Tuning an antibody against a bacterial acyl carrier protein

Target, an acyl carrier protein from Burkholderiales: MSNKERYDQVFEKCFSVQPGVLDEKFVYNCIPAWDSVGHMGLIAALEEEFDIMMDTEDIIEFGSYTVGIEKLKKYGVDISA

Starting antibody Fv, with heavy (HC) and light (LC) chains each numbered sequentially: VH: QVQLQQSGADLVRPGASVKLSCTASGFSIFDNMIHWVKQRPEQGLEWIGRILQRYGKTKYAPKFQDKATLTADTSSNTAYLQLSSLTSEDTAVYYCGRGSIMTSWGQGTTLTVSS VL: DIVMTQSQKLMSTSVGDRVSITCKASQIIYSSVAWYQQKPGQSPKPLIYLASTRHTGVPDRFTGSGSGTDFTLTINNVQSDDLADYFCLQNYDGLRTFGAGTKLELK

Here is the predicted structure of the unmutated complex.
Amino acid sequence: MSNKERYDQVFEKCFSVQPGVLDEKFVYNCIPAWDSVGHMGLIAALEEEFDIMMDTEDIIEFGSYTVGIEKLKKYGVDISA
Amino acid sequence: QVQLQQSGADLVRPGASVKLSCTASGFSIFDNMIHWVKQRPEQGLEWIGRILQRYGKTKYAPKFQDKATLTADTSSNTAYLQLSSLTSEDTAVYYCGRGSIMTSWGQGTTLTVSS
Amino acid sequence: DIVMTQSQKLMSTSVGDRVSITCKASQIIYSSVAWYQQKPGQSPKPLIYLASTRHTGVPDRFTGSGSGTDFTLTINNVQSDDLADYFCLQNYDGLRTFGAGTKLELK
Repeated sequence: MSNKERYDQVFEKCFSVQPGVLDEKFVYNCIPAWDSVGHMGLIAALEEEFDIMMDTEDIIEFGSYTVGIEKLKKYGVDISA
Repeated sequence: QVQLQQSGADLVRPGASVKLSCTASGFSIFDNMIHWVKQRPEQGLEWIGRILQRYGKTKYAPKFQDKATLTADTSSNTAYLQLSSLTSEDTAVYYCGRGSIMTSWGQGTTLTVSS
Repeated sequence: DIVMTQSQKLMSTSVGDRVSITCKASQIIYSSVAWYQQKPGQSPKPLIYLASTRHTGVPDRFTGSGSGTDFTLTINNVQSDDLADYFCLQNYDGLRTFGAGTKLELK
């Protein structure tokens, strides 16, 4: 399974959304489930999936689906692959 | 300043166990992944495993599953590598590393196993 | 298990040369490769992650390339300070596996 498929599946499972909504417009608070509690759930799920631990600054700045792709590069995870 | 300070060189007998330490400053081991790496000249760098203290999780390379035990003590900000049933093959330098891709490294601890 | 093979154990070069150090994965790992430099008596130092991204402070003469299974660390205009051991690392499968290393020395 590609890193993109793994990344998308984490979002889909955390927020109960379909793949088609995951783009640059899918941002923090764009749905009720992506609030502060949902955010920390997403981060923990990504950390488990990719075997990483994110810095606090990166967690705070993780404001959208596409920003997250960029943030994961710092931890050696290339979602584009 | 992010630093990892490792315990000093150790000389131990075959069959014993040893516990090597790695003390962090400038960050908390509770919120940071800590790796351990073995280096013998003939075999280069070997990843032993990593600890995620926040989640109480460890992961080991298959070769080290029955040799190594990773623990940590958040109150002293120190990670530990315990090696059991020591043999001459365990003679090496042992490093700790911080972060998912080991961006910071300790200075290494030389372990000598000798009869 | 993923095996990382560095087929060149020792490479001799001259200051000013261009050298390429190779690393091959036993399966497709996309760009999940990092490179480390280690000088005698020192800890490894990170150079490259994600196959081609330099860590902060790493000189431009170090470049990483490759994707899939075949990866290359290229050192342009070799300096005497670049004489070291070089290791690749994979981080694709939730484990980490180093290559055996390549020593770069002067002719």

All structures and binding effects described here are computed, so however plausible, they remain unmeasured predictions.

The first design changes LC leucine 50 to tyrosine. In CDR-L2, this leucine rests against the target's Lys73, Gly76, Val77 and Asp78 (residues without a chain label belong to the target throughout). Predicted affinity falls sharply, and the starting antibody remains the current lead. The tyrosine keeps the same neighbors and adds a hydrogen bond to Asp78, so the contacts do not explain the loss. A rigid ring may simply fit this surface less comfortably than leucine.

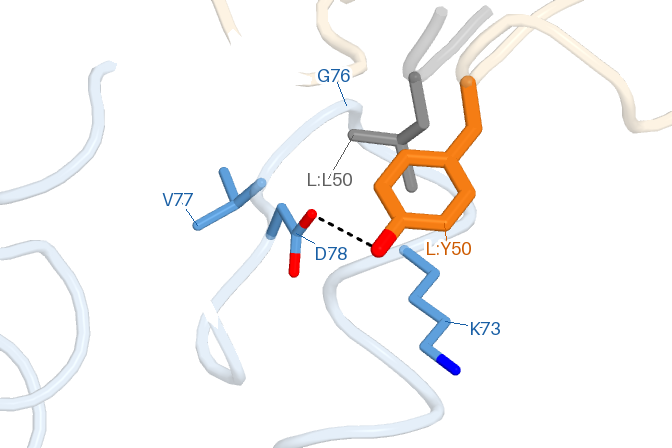
LC leucine 50 to tyrosine beside Lys73, Gly76, Val77 and Asp78, with the old side chain gray, the new one orange and target residues blue. The close-ups each come from a single predicted structure, whose polar contacts are dashed; only those that persist from model to model count as bonds in the text.

In CDR-H2, HC leucine 52, which lies against Met53, is mutated to lysine. Predicted affinity rises, and this design becomes the current lead. The lysine still touches Met53, but also forms a salt bridge with Asp51 and hydrogen bonds to the backbone of Glu47 and Ile52, while HC Lys59 gives up its own bridge to Asp51. Lysine probably suits the site because its hydrocarbon stem preserves the packing and its charged tip reaches oxygens that leucine cannot bond with.

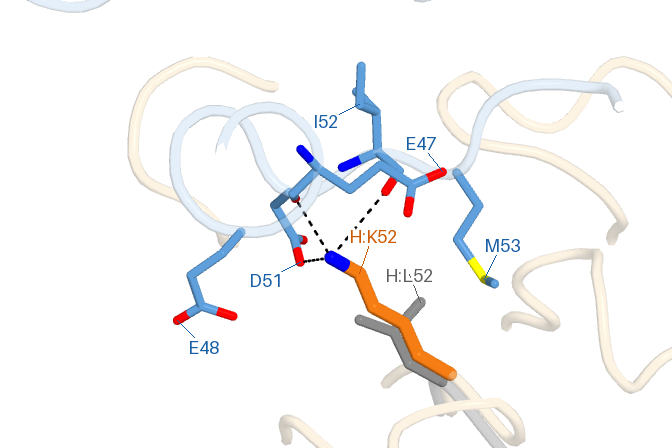
HC leucine 52 to lysine, with Glu47, Glu48, Asp51, Ile52 and Met53.

The next design pairs HC serine 100 to asparagine with LC tyrosine 49 to glutamine. The serine, in CDR-H3, sits against Ile52 and Tyr75 and hydrogen bonds to the Met53 backbone; the framework tyrosine leans on Lys74. The result is a large fall in predicted affinity. Asparagine reproduces the serine's contacts, whereas glutamine only grazes Lys73 and Lys74. Either lost aromatic packing or a larger polar group beside Ile52 could be responsible.

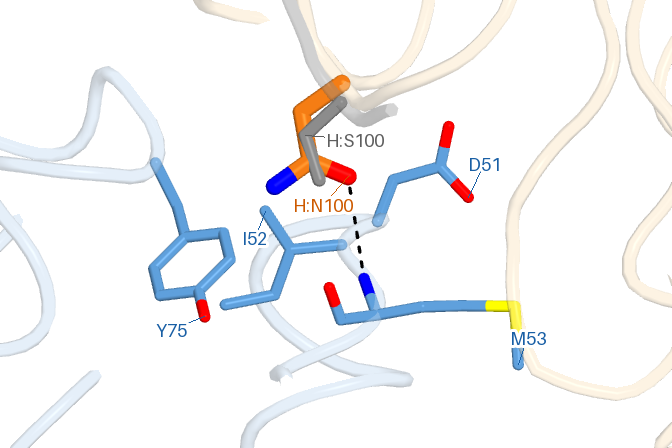
HC serine 100 to asparagine, with Asp51, Ile52, Met53 and Tyr75.

HC tyrosine 55 to leucine is combined with LC tyrosine 49 to valine. The former tyrosine hydrogen bonds to Glu47 from CDR-H2, and the latter again supplies the contact with Lys74. Predicted affinity falls. Leucine has no group to donate to Glu47, valine makes no lasting target contact, and HC Ser100 loses its backbone bond. New LC contacts with Met1, Ser2 and Arg6 apparently do not compensate.

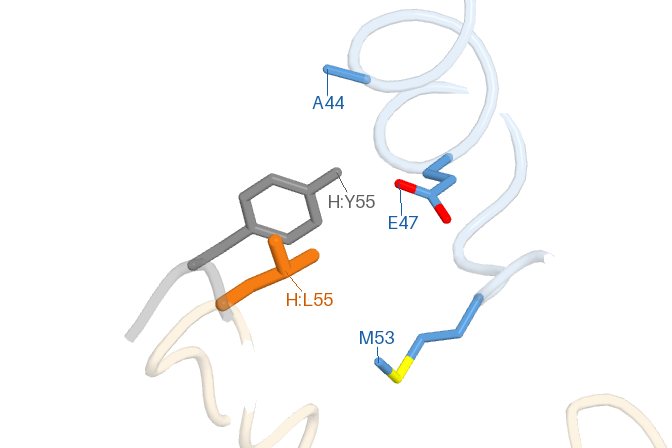
HC tyrosine 55 to leucine, with Ala44, Glu47 and Met53.

Another design changes HC serine 100 to phenylalanine and LC leucine 50 to phenylalanine, at the residues facing Ile52 and Tyr75 and the stretch from Lys73 to Asp78, respectively. Predicted affinity falls steeply. The complex cannot be modelled reliably, so no new contacts can be assigned. Crowding is plausible, and would agree with the earlier tyrosine at LC 50, but neither ring can be blamed individually.

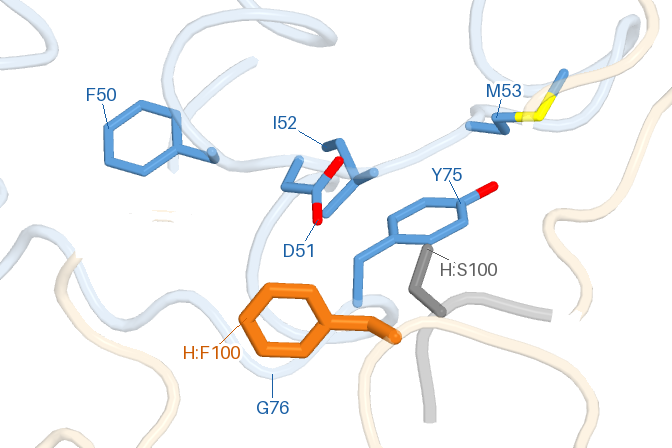
HC serine 100 to phenylalanine, with Phe50, Asp51, Ile52, Met53, Tyr75 and Gly76.

HC methionine 33 to lysine comes together with HC arginine 98 to glutamate. The CDR-H1 methionine covers Asp51, Ile52 and Met53, while the CDR-H3 arginine has no persistent contact with the target. With both mutations, predicted affinity falls. The new lysine bridges to Asp51 and bonds to its backbone, but leaves Ile52, as does HC Ser100, and HC Lys52 loses its bond to that residue's backbone. Another cation may merely compete around Asp51, although the charge reversal at HC 98 could also disturb the loop.

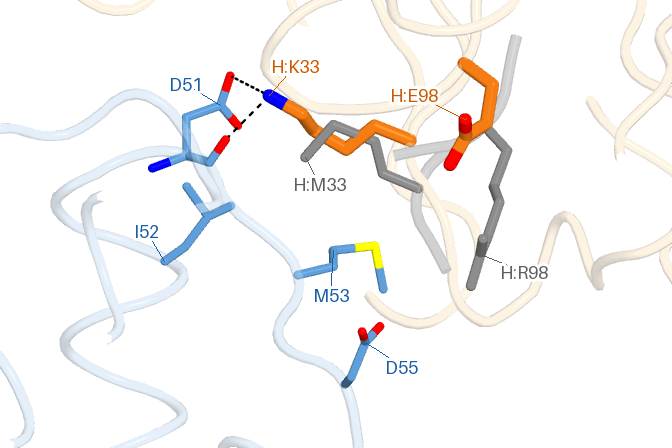
HC methionine 33 to lysine and HC arginine 98 to glutamate, with Asp51, Ile52, Met53 and Asp55.

HC tyrosine 55 to glutamate, made alone, replaces the hydrogen bond donor to Glu47. Here predicted affinity falls. The new carboxylate lies close to that of Glu47, and HC Lys52 loses both its bond to the Glu47 backbone and its salt bridge with Asp51. Repulsion between like charges is the likely cause, with effects that spread to the neighboring lysine.

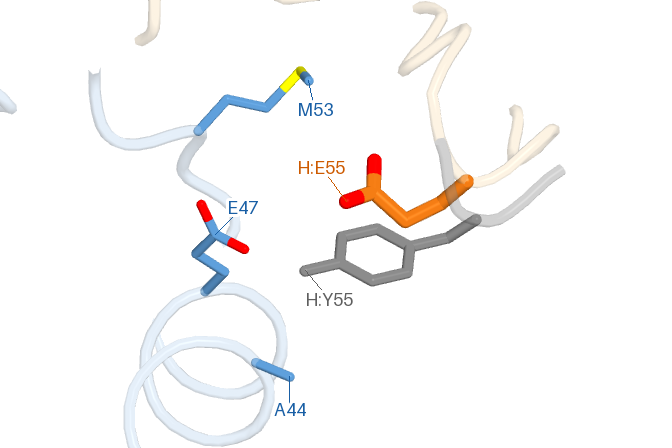
HC tyrosine 55 to glutamate, with Ala44, Glu47 and Met53.

The following design changes HC methionine 33 to isoleucine and HC serine 100 to alanine. Both original residues touch Ile52, with the methionine also on Asp51 and Met53, and the serine on Tyr75 and the Met53 backbone. Predicted affinity rises, and both mutations enter the current lead. Isoleucine settles on Ile52 and Met53, alanine keeps Ile52 and Tyr75, and HC Tyr55 gains contact with Met53. The serine's hydrogen bond disappears, suggesting that compact nonpolar packing matters more here, though the credit cannot be divided between the mutations.

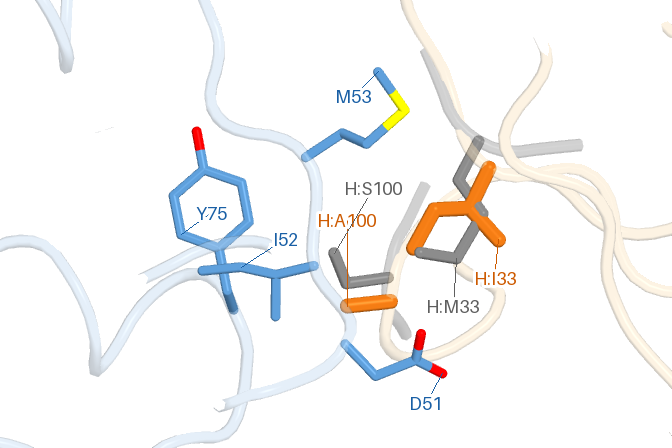
HC serine 100 to alanine and HC methionine 33 to isoleucine, with Asp51, Ile52, Met53 and Tyr75.

In CDR-L1, LC serine 32 to asparagine alters a residue that only brushes Asn3 and Gly76. Predicted affinity falls. The asparagine gains a hydrogen bond to Asn3, but LC Asn91 loses its bond to the Gly76 backbone. The larger side chain seems to trade a well-placed interaction for a less useful one.

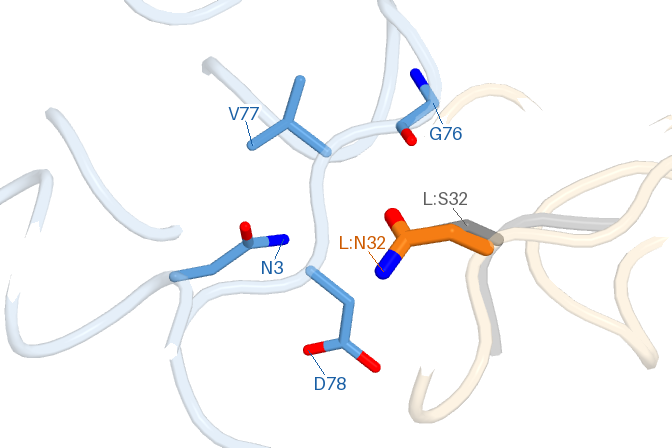
LC serine 32 to asparagine, with Asn3, Gly76, Val77 and Asp78.

Two CDR-H2 mutations follow, HC arginine 50 to tyrosine and HC tyrosine 55 to tryptophan. The arginine forms a salt bridge with Asp51, and the tyrosine now touches Ala44 and Met53 as well as bonding to Glu47. Predicted affinity falls by a wide margin. Tryptophan keeps Ala44 and Glu47 but leaves Met53, and the new tyrosine offers Asp51 a neutral hydrogen bond. HC Lys52 also loses its bridge to Asp51, although HC Lys59 regains one. Disruption of this charged cluster probably contributes, as may the reduced packing on Ile52 and Met53.

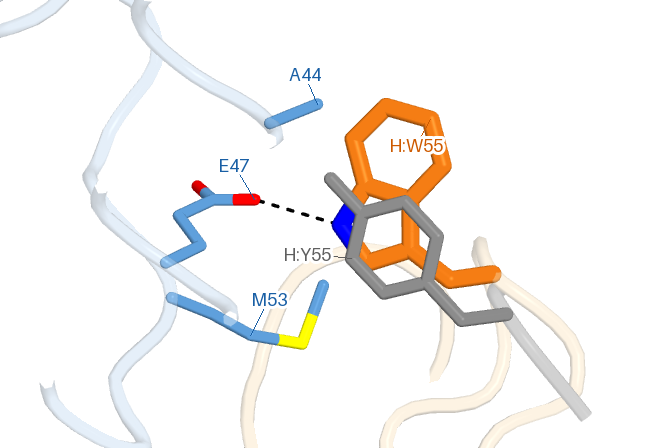
HC tyrosine 55 to tryptophan, with Ala44, Glu47 and Met53.

HC isoleucine 33 to tyrosine is tried with HC tyrosine 55 to asparagine. Both old residues touch Met53; the isoleucine also meets Ile52, and the tyrosine Ala44 and Glu47. A large fall in predicted affinity follows. The new tyrosine hydrogen bonds to Asp51 and to the backbone there and at Ile52, but HC Lys52 loses its salt bridge and backbone bonds, and the asparagine makes no steady contact. The ring may displace the lysine, while asparagine is probably too short to reach Glu47.

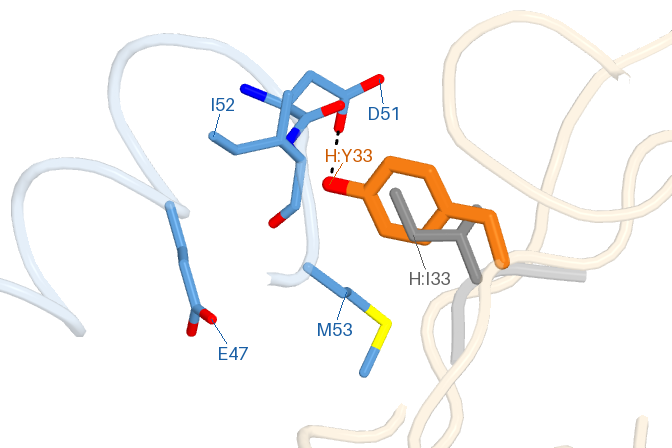
HC isoleucine 33 to tyrosine, with Glu47, Asp51, Ile52 and Met53.

On the light chain, one design joins LC serine 31 to asparagine with LC tyrosine 92 to tryptophan. The CDR-L1 serine scarcely reaches Asp78, and the CDR-L3 tyrosine hydrogen bonds to the Met1 backbone. Predicted affinity rises, making this the current lead. Asparagine lies against Asp78 and hydrogen bonds to it, tryptophan rests on Asn3, and HC Ile101 gains contact with Gly76. The longer amide and the broader ring may each help, this time without costing LC Asn91 its bond.

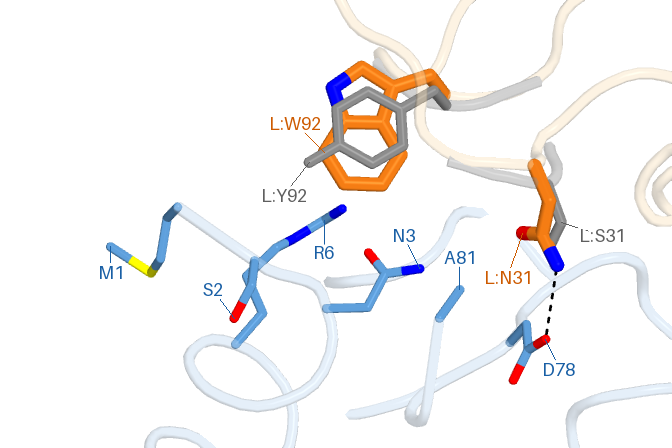
LC tyrosine 92 to tryptophan and LC serine 31 to asparagine, with Met1, Ser2, Asn3, Arg6, Asp78 and Ala81.

In CDR-H3, HC alanine 100 to tryptophan accompanies HC isoleucine 101 to threonine. The alanine faces Ile52 and Tyr75, and the isoleucine Gly76. Predicted affinity falls heavily. Tryptophan spans all three target residues, but threonine loses contact, and packing is lost farther away at Met53, Asp78 and Ala81. Such scattered losses suggest that the bulky ring props the interface open, although the threonine may share the blame.

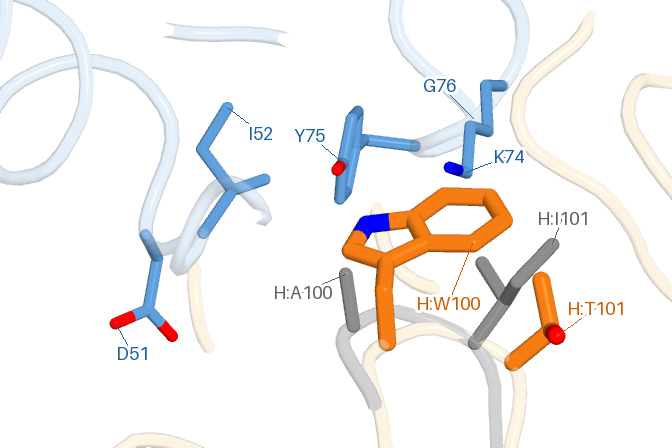
HC alanine 100 to tryptophan and HC isoleucine 101 to threonine, with Asp51, Ile52, Lys74, Tyr75 and Gly76.

HC arginine 50 to proline changes only the residue that bridges to Asp51 from the start of CDR-H2. Predicted affinity falls. Proline makes no stable target contact, HC Lys52 swings from Asp51 to Glu48, and HC Ile33 leaves Ile52. The lysine also abandoned Asp51 in the design with tyrosine here, so the arginine may help organize its neighbors, though proline could distort the backbone too.

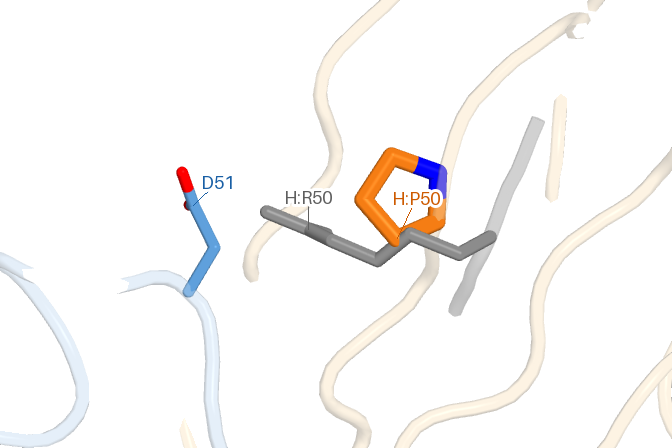
HC arginine 50 to proline, with Asp51.

HC isoleucine 101 to leucine is paired with LC tyrosine 49 to glutamate. The isoleucine sits on Gly76, and the tyrosine by now only skims Lys73 and Lys74. For this pair, predicted affinity falls. Leucine touches both Tyr75 and Gly76, but the glutamate forms no salt bridge with either lysine, and LC Leu50 loses Val77. The tyrosine may support the adjacent leucine, though its role is never tested alone.

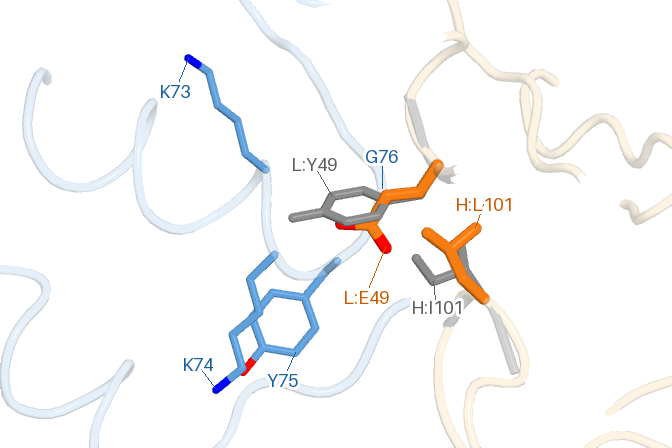
HC isoleucine 101 to leucine and LC tyrosine 49 to glutamate, with Lys73, Lys74, Tyr75 and Gly76.

HC asparagine 32 to aspartate alters a CDR-H1 residue in glancing contact with Met53 and Asp55. Predicted affinity is essentially unchanged, and the current lead stands. The aspartate stays marginally near Met53, and HC Ile33 loses contact with Ile52. The position is probably too peripheral for its charge to matter much.

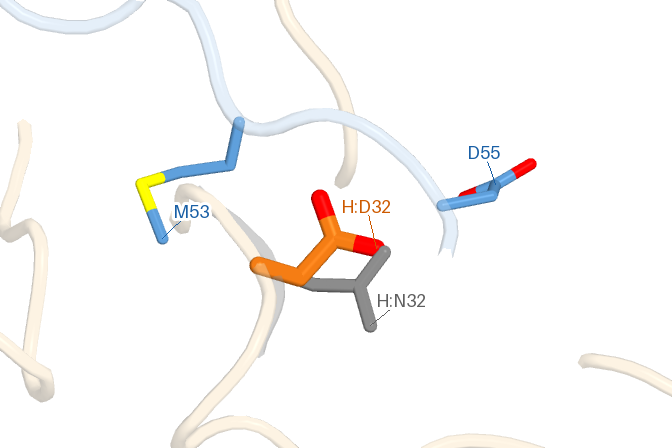
HC asparagine 32 to aspartate, with Met53 and Asp55.

The best design overall carries HC methionine 33 to isoleucine, HC leucine 52 to lysine, HC serine 100 to alanine, LC serine 31 to asparagine and LC tyrosine 92 to tryptophan. Its interface is modelled with confidence, and its predicted affinity is far above that of the starting antibody.

Final sequence: VH: QVQLQQSGADLVRPGASVKLSCTASGFSIFDNIIHWVKQRPEQGLEWIGRIKQRYGKTKYAPKFQDKATLTADTSSNTAYLQLSSLTSEDTAVYYCGRGAIMTSWGQGTTLTVSS VL: DIVMTQSQKLMSTSVGDRVSITCKASQIIYNSVAWYQQKPGQSPKPLIYLASTRHTGVPDRFTGSGSGTDFTLTINNVQSDDLADYFCLQNWDGLRTFGAGTKLELK

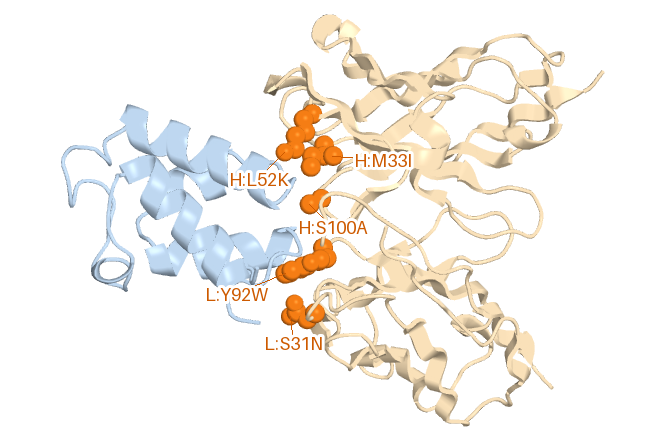
The whole final complex, with the target pale blue, the binder pale orange and the side chains that differ from the start as orange spheres.

The predictions favor a binder that meets the target's acidic patch with well-placed positive charges: HC Arg50, HC Lys52 and LC Arg96 at Asp51, HC Arg54 at Glu47 and HC Lys57 at Glu48. HC Tyr55 adds a long aromatic donor that reaches both Glu47 and Met53. Around Ile52, Met53 and Tyr75, the preference appears to be compact and nonpolar, with isoleucine at HC 33 and alanine at HC 100. The stretch from Lys73 to Asp78 is served by LC Leu50, HC Ile101 and the amides of LC Asn31 and LC Asn91, while LC Trp92 covers Asn3.

The same predictions argue against an acid beside Glu47, a ring at LC 50 and the removal of HC Arg50. More tentatively, since these mutations come only in pairs, they disfavor bulk at HC 100, lysine or tyrosine at HC 33 and replacement of LC Tyr49. A new hydrogen bond or salt bridge seems to offer little when it dislodges the interactions already holding Asp51 and the target's exposed backbone.